# Tuning a minibinder against AmmeMemoRadiSam system protein A

The starting design was a 67-residue minibinder that laid its first helix and third strand against AmmeMemoRadiSam system protein A from Hahella.

Target sequence: MSCINLSDEEKKRLYEVASLAIEQGLVSGERRIIDLSGFSDTLCQAAATFVTVLKQGELRGCIGVLGAIRPLVQDVSHNAFSAAFEDPRFAPLKRDEWRLCALHISVLTQPRLLPVTSEQDLAGKLKVGEDGLILSWHGHRATFLPSVWEQLPKPEDFIGQLKRKAGLDRKFWDKDIKAEIYQATYI

Starting design: GKLTRLELFQEAIILAMENAGKFEDLPENEKGWSEMKIIVPHGEYAYLFTLYAKKSTGLFFFTIKEI

On the binder's helix, Ile13 and Ile14 rested against target Leu108, while Glu11 and Glu18 formed salt bridges with target Arg141. On its strand, Phe60 and Phe62 met target Phe50, and Phe61 lay against target Ile63, Pro88 and Arg89. All structures and binding effects here were computed rather than measured, and may be mistaken.

Each round was compared with the baseline, the best design up to that point. Substitutions, always in the binder, were carried forward only when they improved on it.

## Round 1: Gly58Ile

The Gly58Ile variant's predicted affinity was maintained. Although the pose shifted, isoleucine at this strand position only grazed target Gly64, Val65 and Leu66, as glycine had.

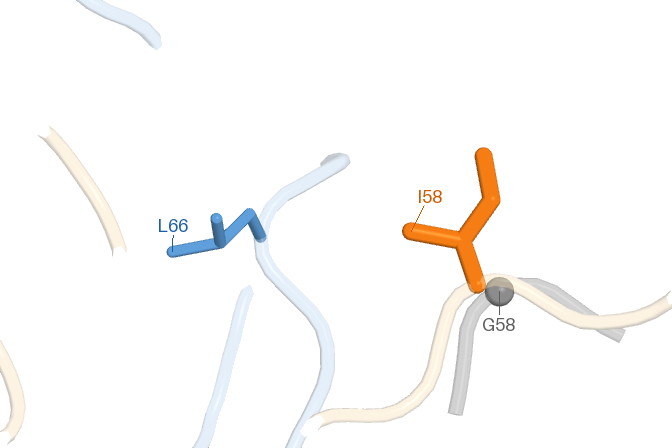
Gly58Ile near target Leu66, with the old binder laid onto the new pose, the old side chain gray, the new one orange and target residues blue. Only one of the repeated predictions is pictured each time, with dashes for its possible hydrogen bonds; the text counts only contacts that most of the models share.

## Round 2: Ile13Pro and Phe61Trp

For Ile13Pro with Phe61Trp, the computed change in binding was negligible. Proline kept the helix's contacts with target Phe50 and Leu108, and tryptophan kept the strand's with target Ile63, Pro88 and Arg89. Proline usually strains a helix, but the pairing hid any individual effect.

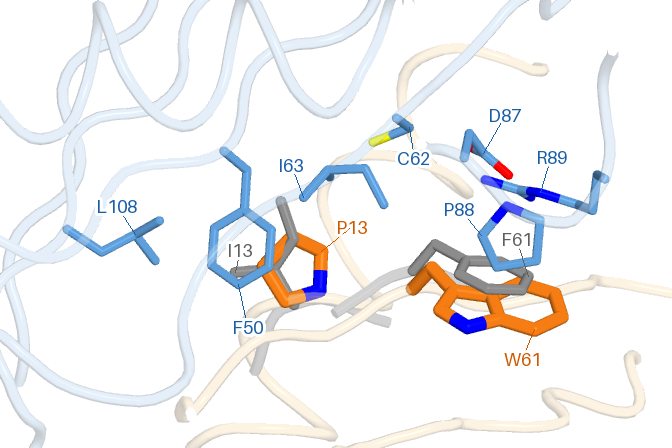
Ile13Pro and Phe61Trp, with target Phe50, Ile63, Pro88, Arg89 and Leu108.

## Round 3: Glu11Leu

Glu11Leu was predicted to be affinity-neutral. This helix position exchanged its salt bridge with target Arg141 for nonpolar contact with target Leu145, apparently an even trade.

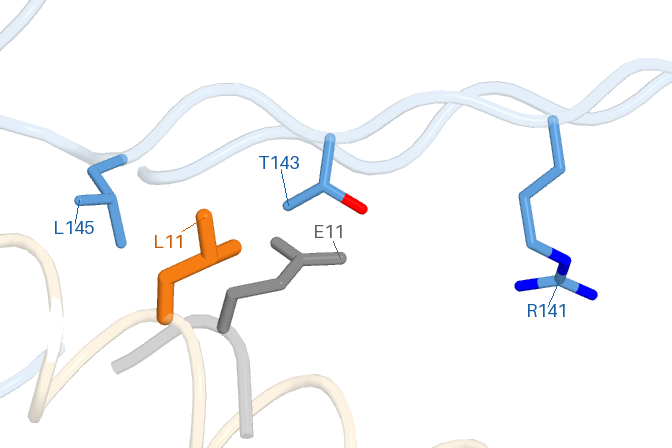
Glu11Leu near target Arg141, Thr143 and Leu145.

## Round 4: Leu6Arg and Met17Ile

Versus the baseline, Leu6Arg with Met17Ile was predicted to bind better, and both helix substitutions were kept. Arginine, like leucine, lay against target Tyr186. Methionine had touched target Ala48, Gln110 and Pro111; in a shifted pose, isoleucine settled among target Leu108, Ile134, Thr143 and Tyr182, its backbone hydrogen-bonding to target Arg141. That largely hydrophobic site plausibly suited a branched side chain, though neither substitution was tested alone.

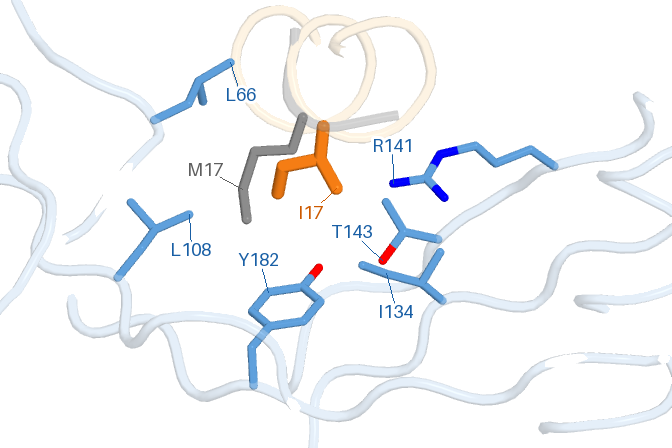
Met17Ile among target Leu108, Ile134, Thr143 and Tyr182, with the old binder laid onto the new pose.

## Round 5: Glu18Asp

In the model, Glu18Asp appeared to leave the binder worse at binding. Aspartate preserved the salt bridge to target Lys165 and the hydrogen bond to the backbone of target Thr143, but lost its packing against that threonine. Binder positions 17 and 18 also lost their backbone hydrogen bonds to target Arg141, suggesting that glutamate's extra reach helped seat the helix.

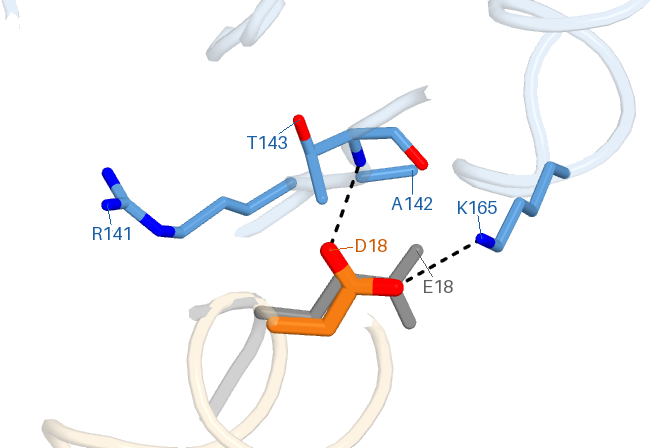
Glu18Asp beside target Arg141, Ala142, Thr143 and Lys165.

## Round 6: Gln10Tyr and Gly58Asn

For this binder, Gln10Tyr with Gly58Asn hindered predicted binding. On the helix, tyrosine retained target Leu145 and added target Ser106 and Tyr186, while asparagine stayed peripheral. The pose shifted, however, separating binder Arg5 from target Gly57 and Glu58, and binder Ile17 from target Ile134. These losses may have outweighed the new packing.

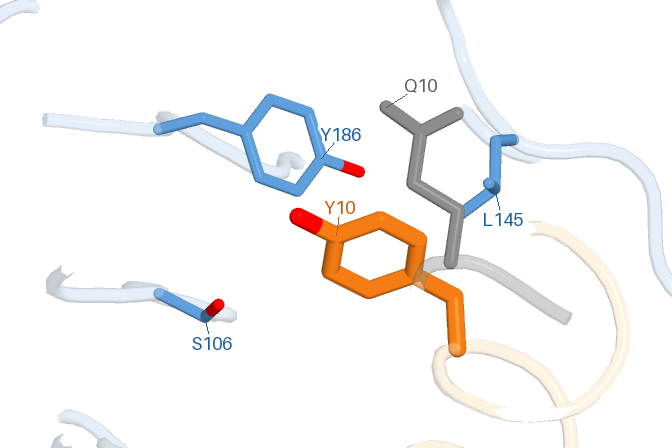
Gln10Tyr with target Ser106, Leu145 and Tyr186.

## Round 7: Ile14Trp

The Ile14Trp variant's predicted affinity decreased sharply. Isoleucine had rested against target Thr143 and Leu145, whereas the variant could not be placed reliably on the target. The bulky indole probably did not fit beneath the helix.

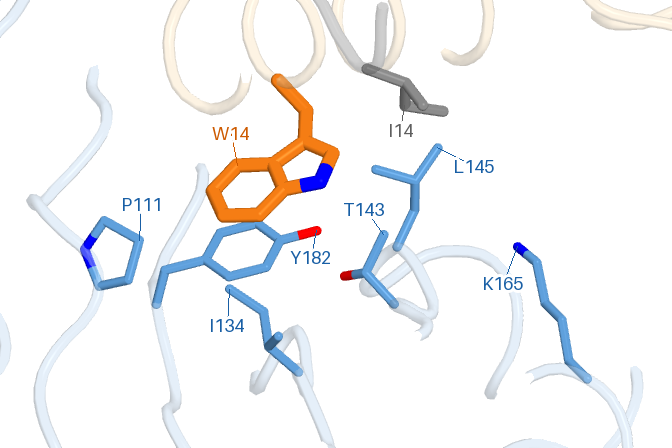
Ile14Trp with target Thr143, Leu145 and Lys165.

## Round 8: Thr63Asp

For Thr63Asp, the computed change in binding was an increase, and the substitution joined the baseline. Both side chains touched target Arg89 from the strand, and binder Phe62 gained contact with target Phe50. A negative charge near arginine may have helped, although no salt bridge appeared.

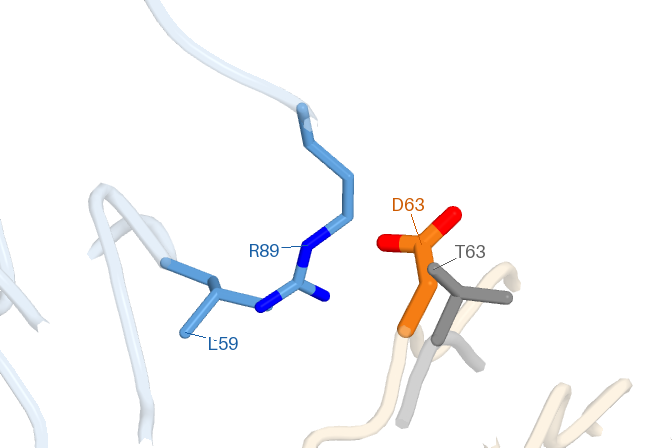
Thr63Asp near target Leu59 and Arg89.

## Round 9: Thr57Leu and Phe60Asn

The prediction classed Thr57Leu with Phe60Asn as affinity-reducing. Binder loop position 57 lost a marginal contact with target Ile69. Asparagine still met target Phe50 and kept the backbone hydrogen bond to target Gly64, but lost target Leu66. A polar group on this hydrophobic patch seemed the likelier cause, though it was not isolated.

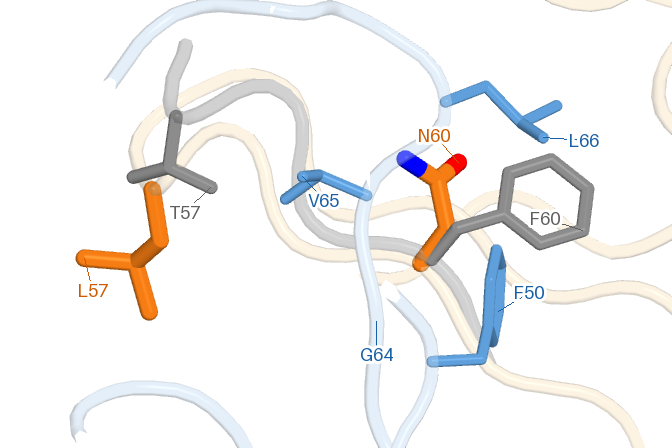
Phe60Asn and Thr57Leu, with target Phe50, Gly64, Val65 and Leu66.

## Round 10: Phe61Ala

Compared with the baseline, Phe61Ala was predicted to bind better and was retained. Alanine gave up the ring's packing against target Ile63, Pro88 and Arg89, but binder Tyr52 now reached target Arg89, and binder Asp63 reached target Leu59. Removing the ring may have let its neighbors settle closer.

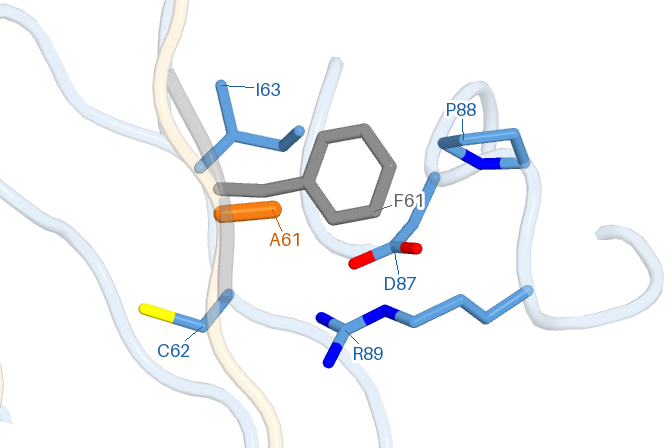
Phe61Ala facing target Ile63, Pro88 and Arg89.

## Round 11: Leu59Tyr

As modelled, Leu59Tyr left the binder no better or worse at binding. Leucine had skimmed the surface from the strand, whereas tyrosine contacted target Ile63 and hydrogen-bonded to target His78 and Ser82. Those bonds perhaps only repaid the cost of displacing water.

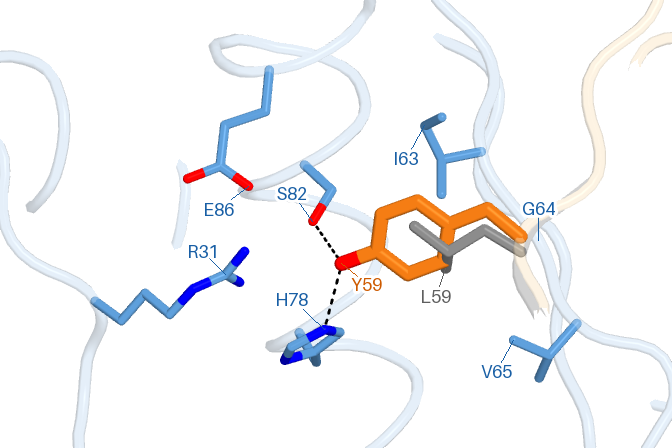
Leu59Tyr near target Ile63, His78 and Ser82.

## Round 12: Ile14Ala

Ile14Ala helped predicted binding and was carried forward. Alanine merely brushed target Thr143 and Leu145, yet binder Gln10 gained a hydrogen bond to target Ser147, binder Glu11 a salt bridge to target Lys165, and binder Ala16 contact with target Leu66. Together with the tryptophan result, this suggested that the helix sat best over a small residue here.

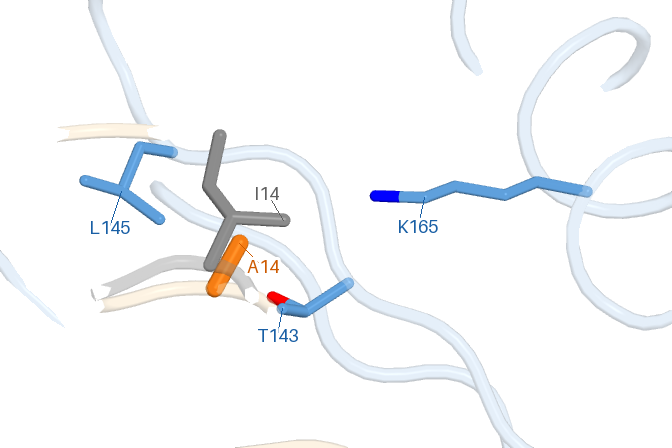
Ile14Ala beside target Thr143, Leu145 and Lys165.

## Round 13: Arg5Leu

The Arg5Leu variant's expected affinity held about steady. Leucine preserved the helix's contact with target Leu54 but lost arginine's hydrogen bond to the backbone of target Gly57, which therefore seemed dispensable.

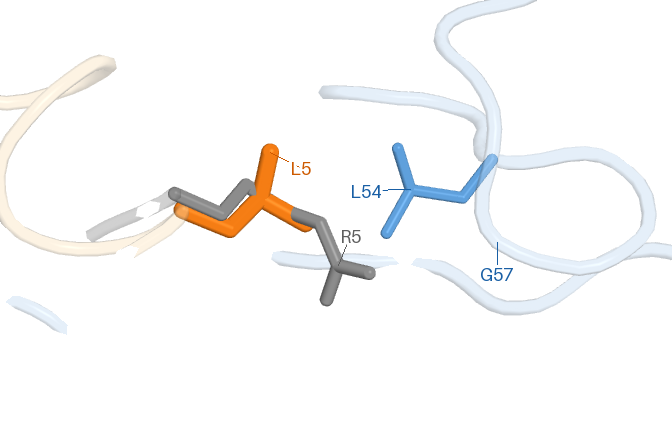
Arg5Leu with target Leu54 and Gly57.

## Round 14: Ala20Glu and Phe60Trp

Ala20Glu with Phe60Trp produced little change in computed binding. On the helix, glutamate pressed against target Leu66, which alanine had only grazed, and formed a salt bridge with target Arg141; tryptophan added target Val65. Binder Glu11 lost its bridge to target Lys165, possibly offsetting these gains.

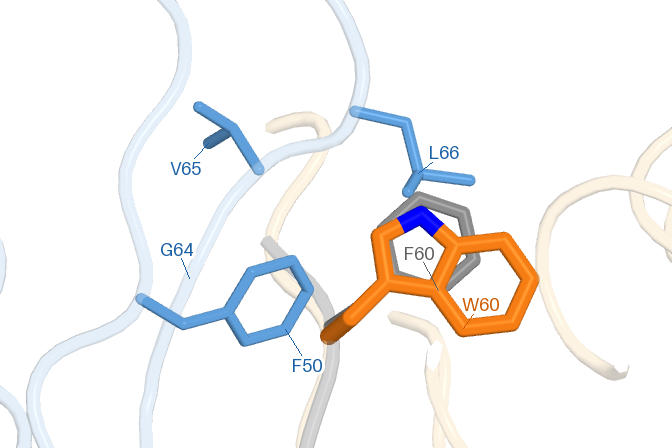
Phe60Trp beside target Phe50, Gly64, Val65 and Leu66.

## Round 15: Ala61Met

The prediction classed Ala61Met as affinity-neutral. Methionine restored packing against target Ile63, Pro88 and Arg89, while binder Trp33 and Leu59 lost target Ile63. Since a flexible chain matched alanine, phenylalanine's drawback may have been its rigid ring more than size alone.

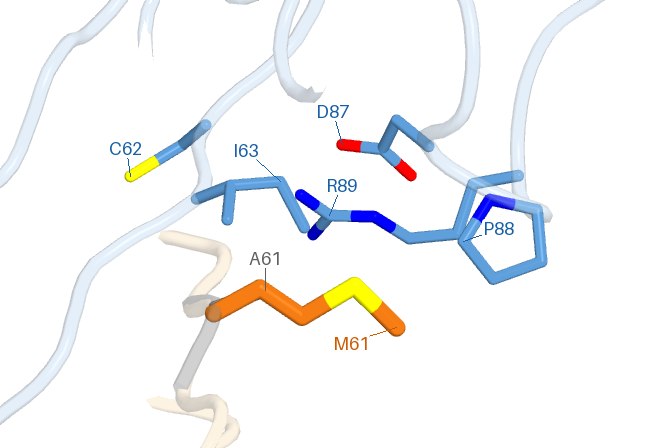
Ala61Met facing target Ile63, Pro88 and Arg89.

## Round 16: Phe9Leu and Ala16Ile

Against the baseline, Phe9Leu with Ala16Ile was predicted to bind better, and both helix substitutions were kept. Binder position 9 moved from target Thr52 and Leu54 to target His104 and Tyr186. Isoleucine kept alanine's contact with target Leu66 and extended to target Phe50, plausibly covering that hydrophobic patch more fully. Either substitution could have supplied the gain.

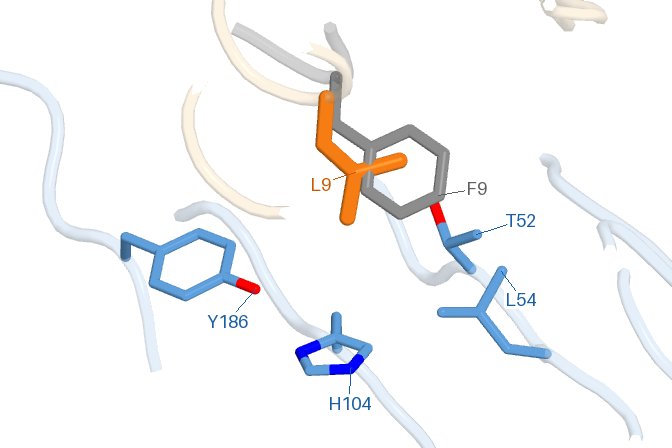
Phe9Leu among target Thr52, Leu54, His104 and Tyr186.

## Round 17: Phe60Trp

In the model, Phe60Trp alone appeared to leave binding much as it was. Both rings covered target Phe50, Val65 and Leu66, and the backbone hydrogen bond to target Gly64 persisted, so either aromatic residue seemed adequate.

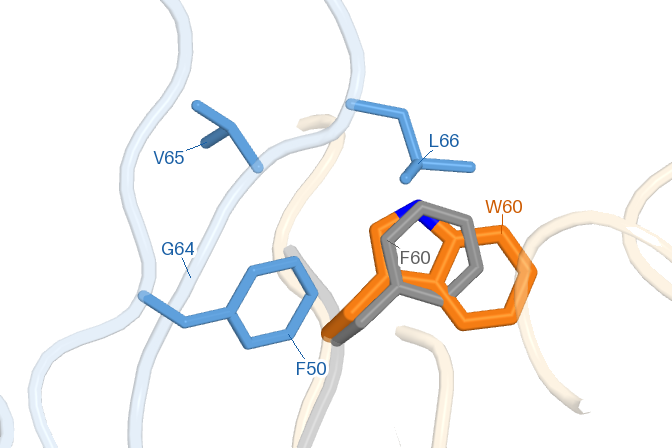
Phe60Trp with target Phe50, Gly64, Val65 and Leu66.

## Round 18: Lys65Glu

For this binder, Lys65Glu was predicted to be binding-neutral. Neither residue made lasting contact with the target from this strand position, which probably explained why reversing the charge mattered little.

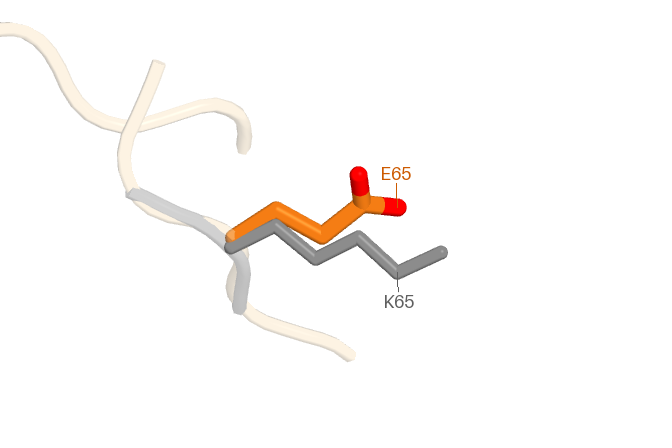
Lys65Glu, with no target residue near enough to be drawn.

## What this target wants from a binder

The best design came from round 16 and carried Leu6Arg, Phe9Leu, Ile14Ala, Ala16Ile, Met17Ile, Phe61Ala and Thr63Asp. It was predicted to bind far better than the start, with a confidently modelled interface.

Final design: GKLTRRELLQEAIALIIENAGKFEDLPENEKGWSEMKIIVPHGEYAYLFTLYAKKSTGLFAFDIKEI

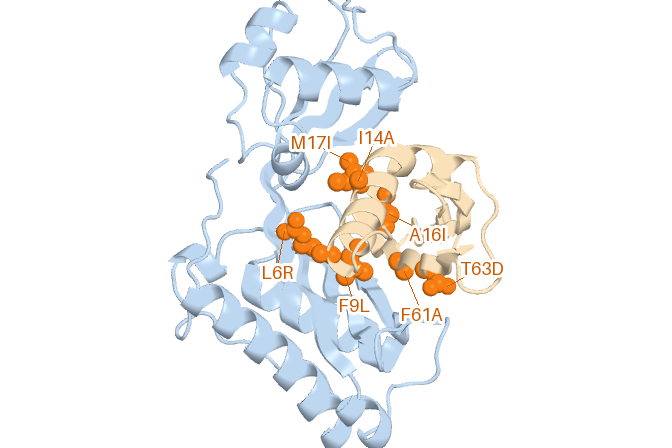
The final complex, with the target pale blue, the binder pale orange and side chains that differ from the start as orange spheres.

The predictions favored hydrophobic cover for target Phe50, Leu66, Leu108 and Ile134, supplied collectively by binder Ile13, Ile16, Ile17, Phe60 and Phe62. Binder Leu9 lay against target His104 and Tyr186, and the backbone of binder position 60 paired with target Gly64. Complementary polar groups surrounded this core: binder Arg6 met target Glu150, binder Gln10 met target Ser147, and binder Glu11 and Glu18 met target Lys165.

Single substitutions in the binder gave the clearest predicted preferences: alanine at 14, glutamate over aspartate at 18, alanine or methionine at 61, and aspartate over threonine at 63. The predictions argued most strongly against bulk at 14 and, less certainly because they came from paired substitutions, against tyrosine at 10 or a small polar residue at 60. They favored side chains that appeared to let the helix and strand sit well, even where that meant giving up a local contact.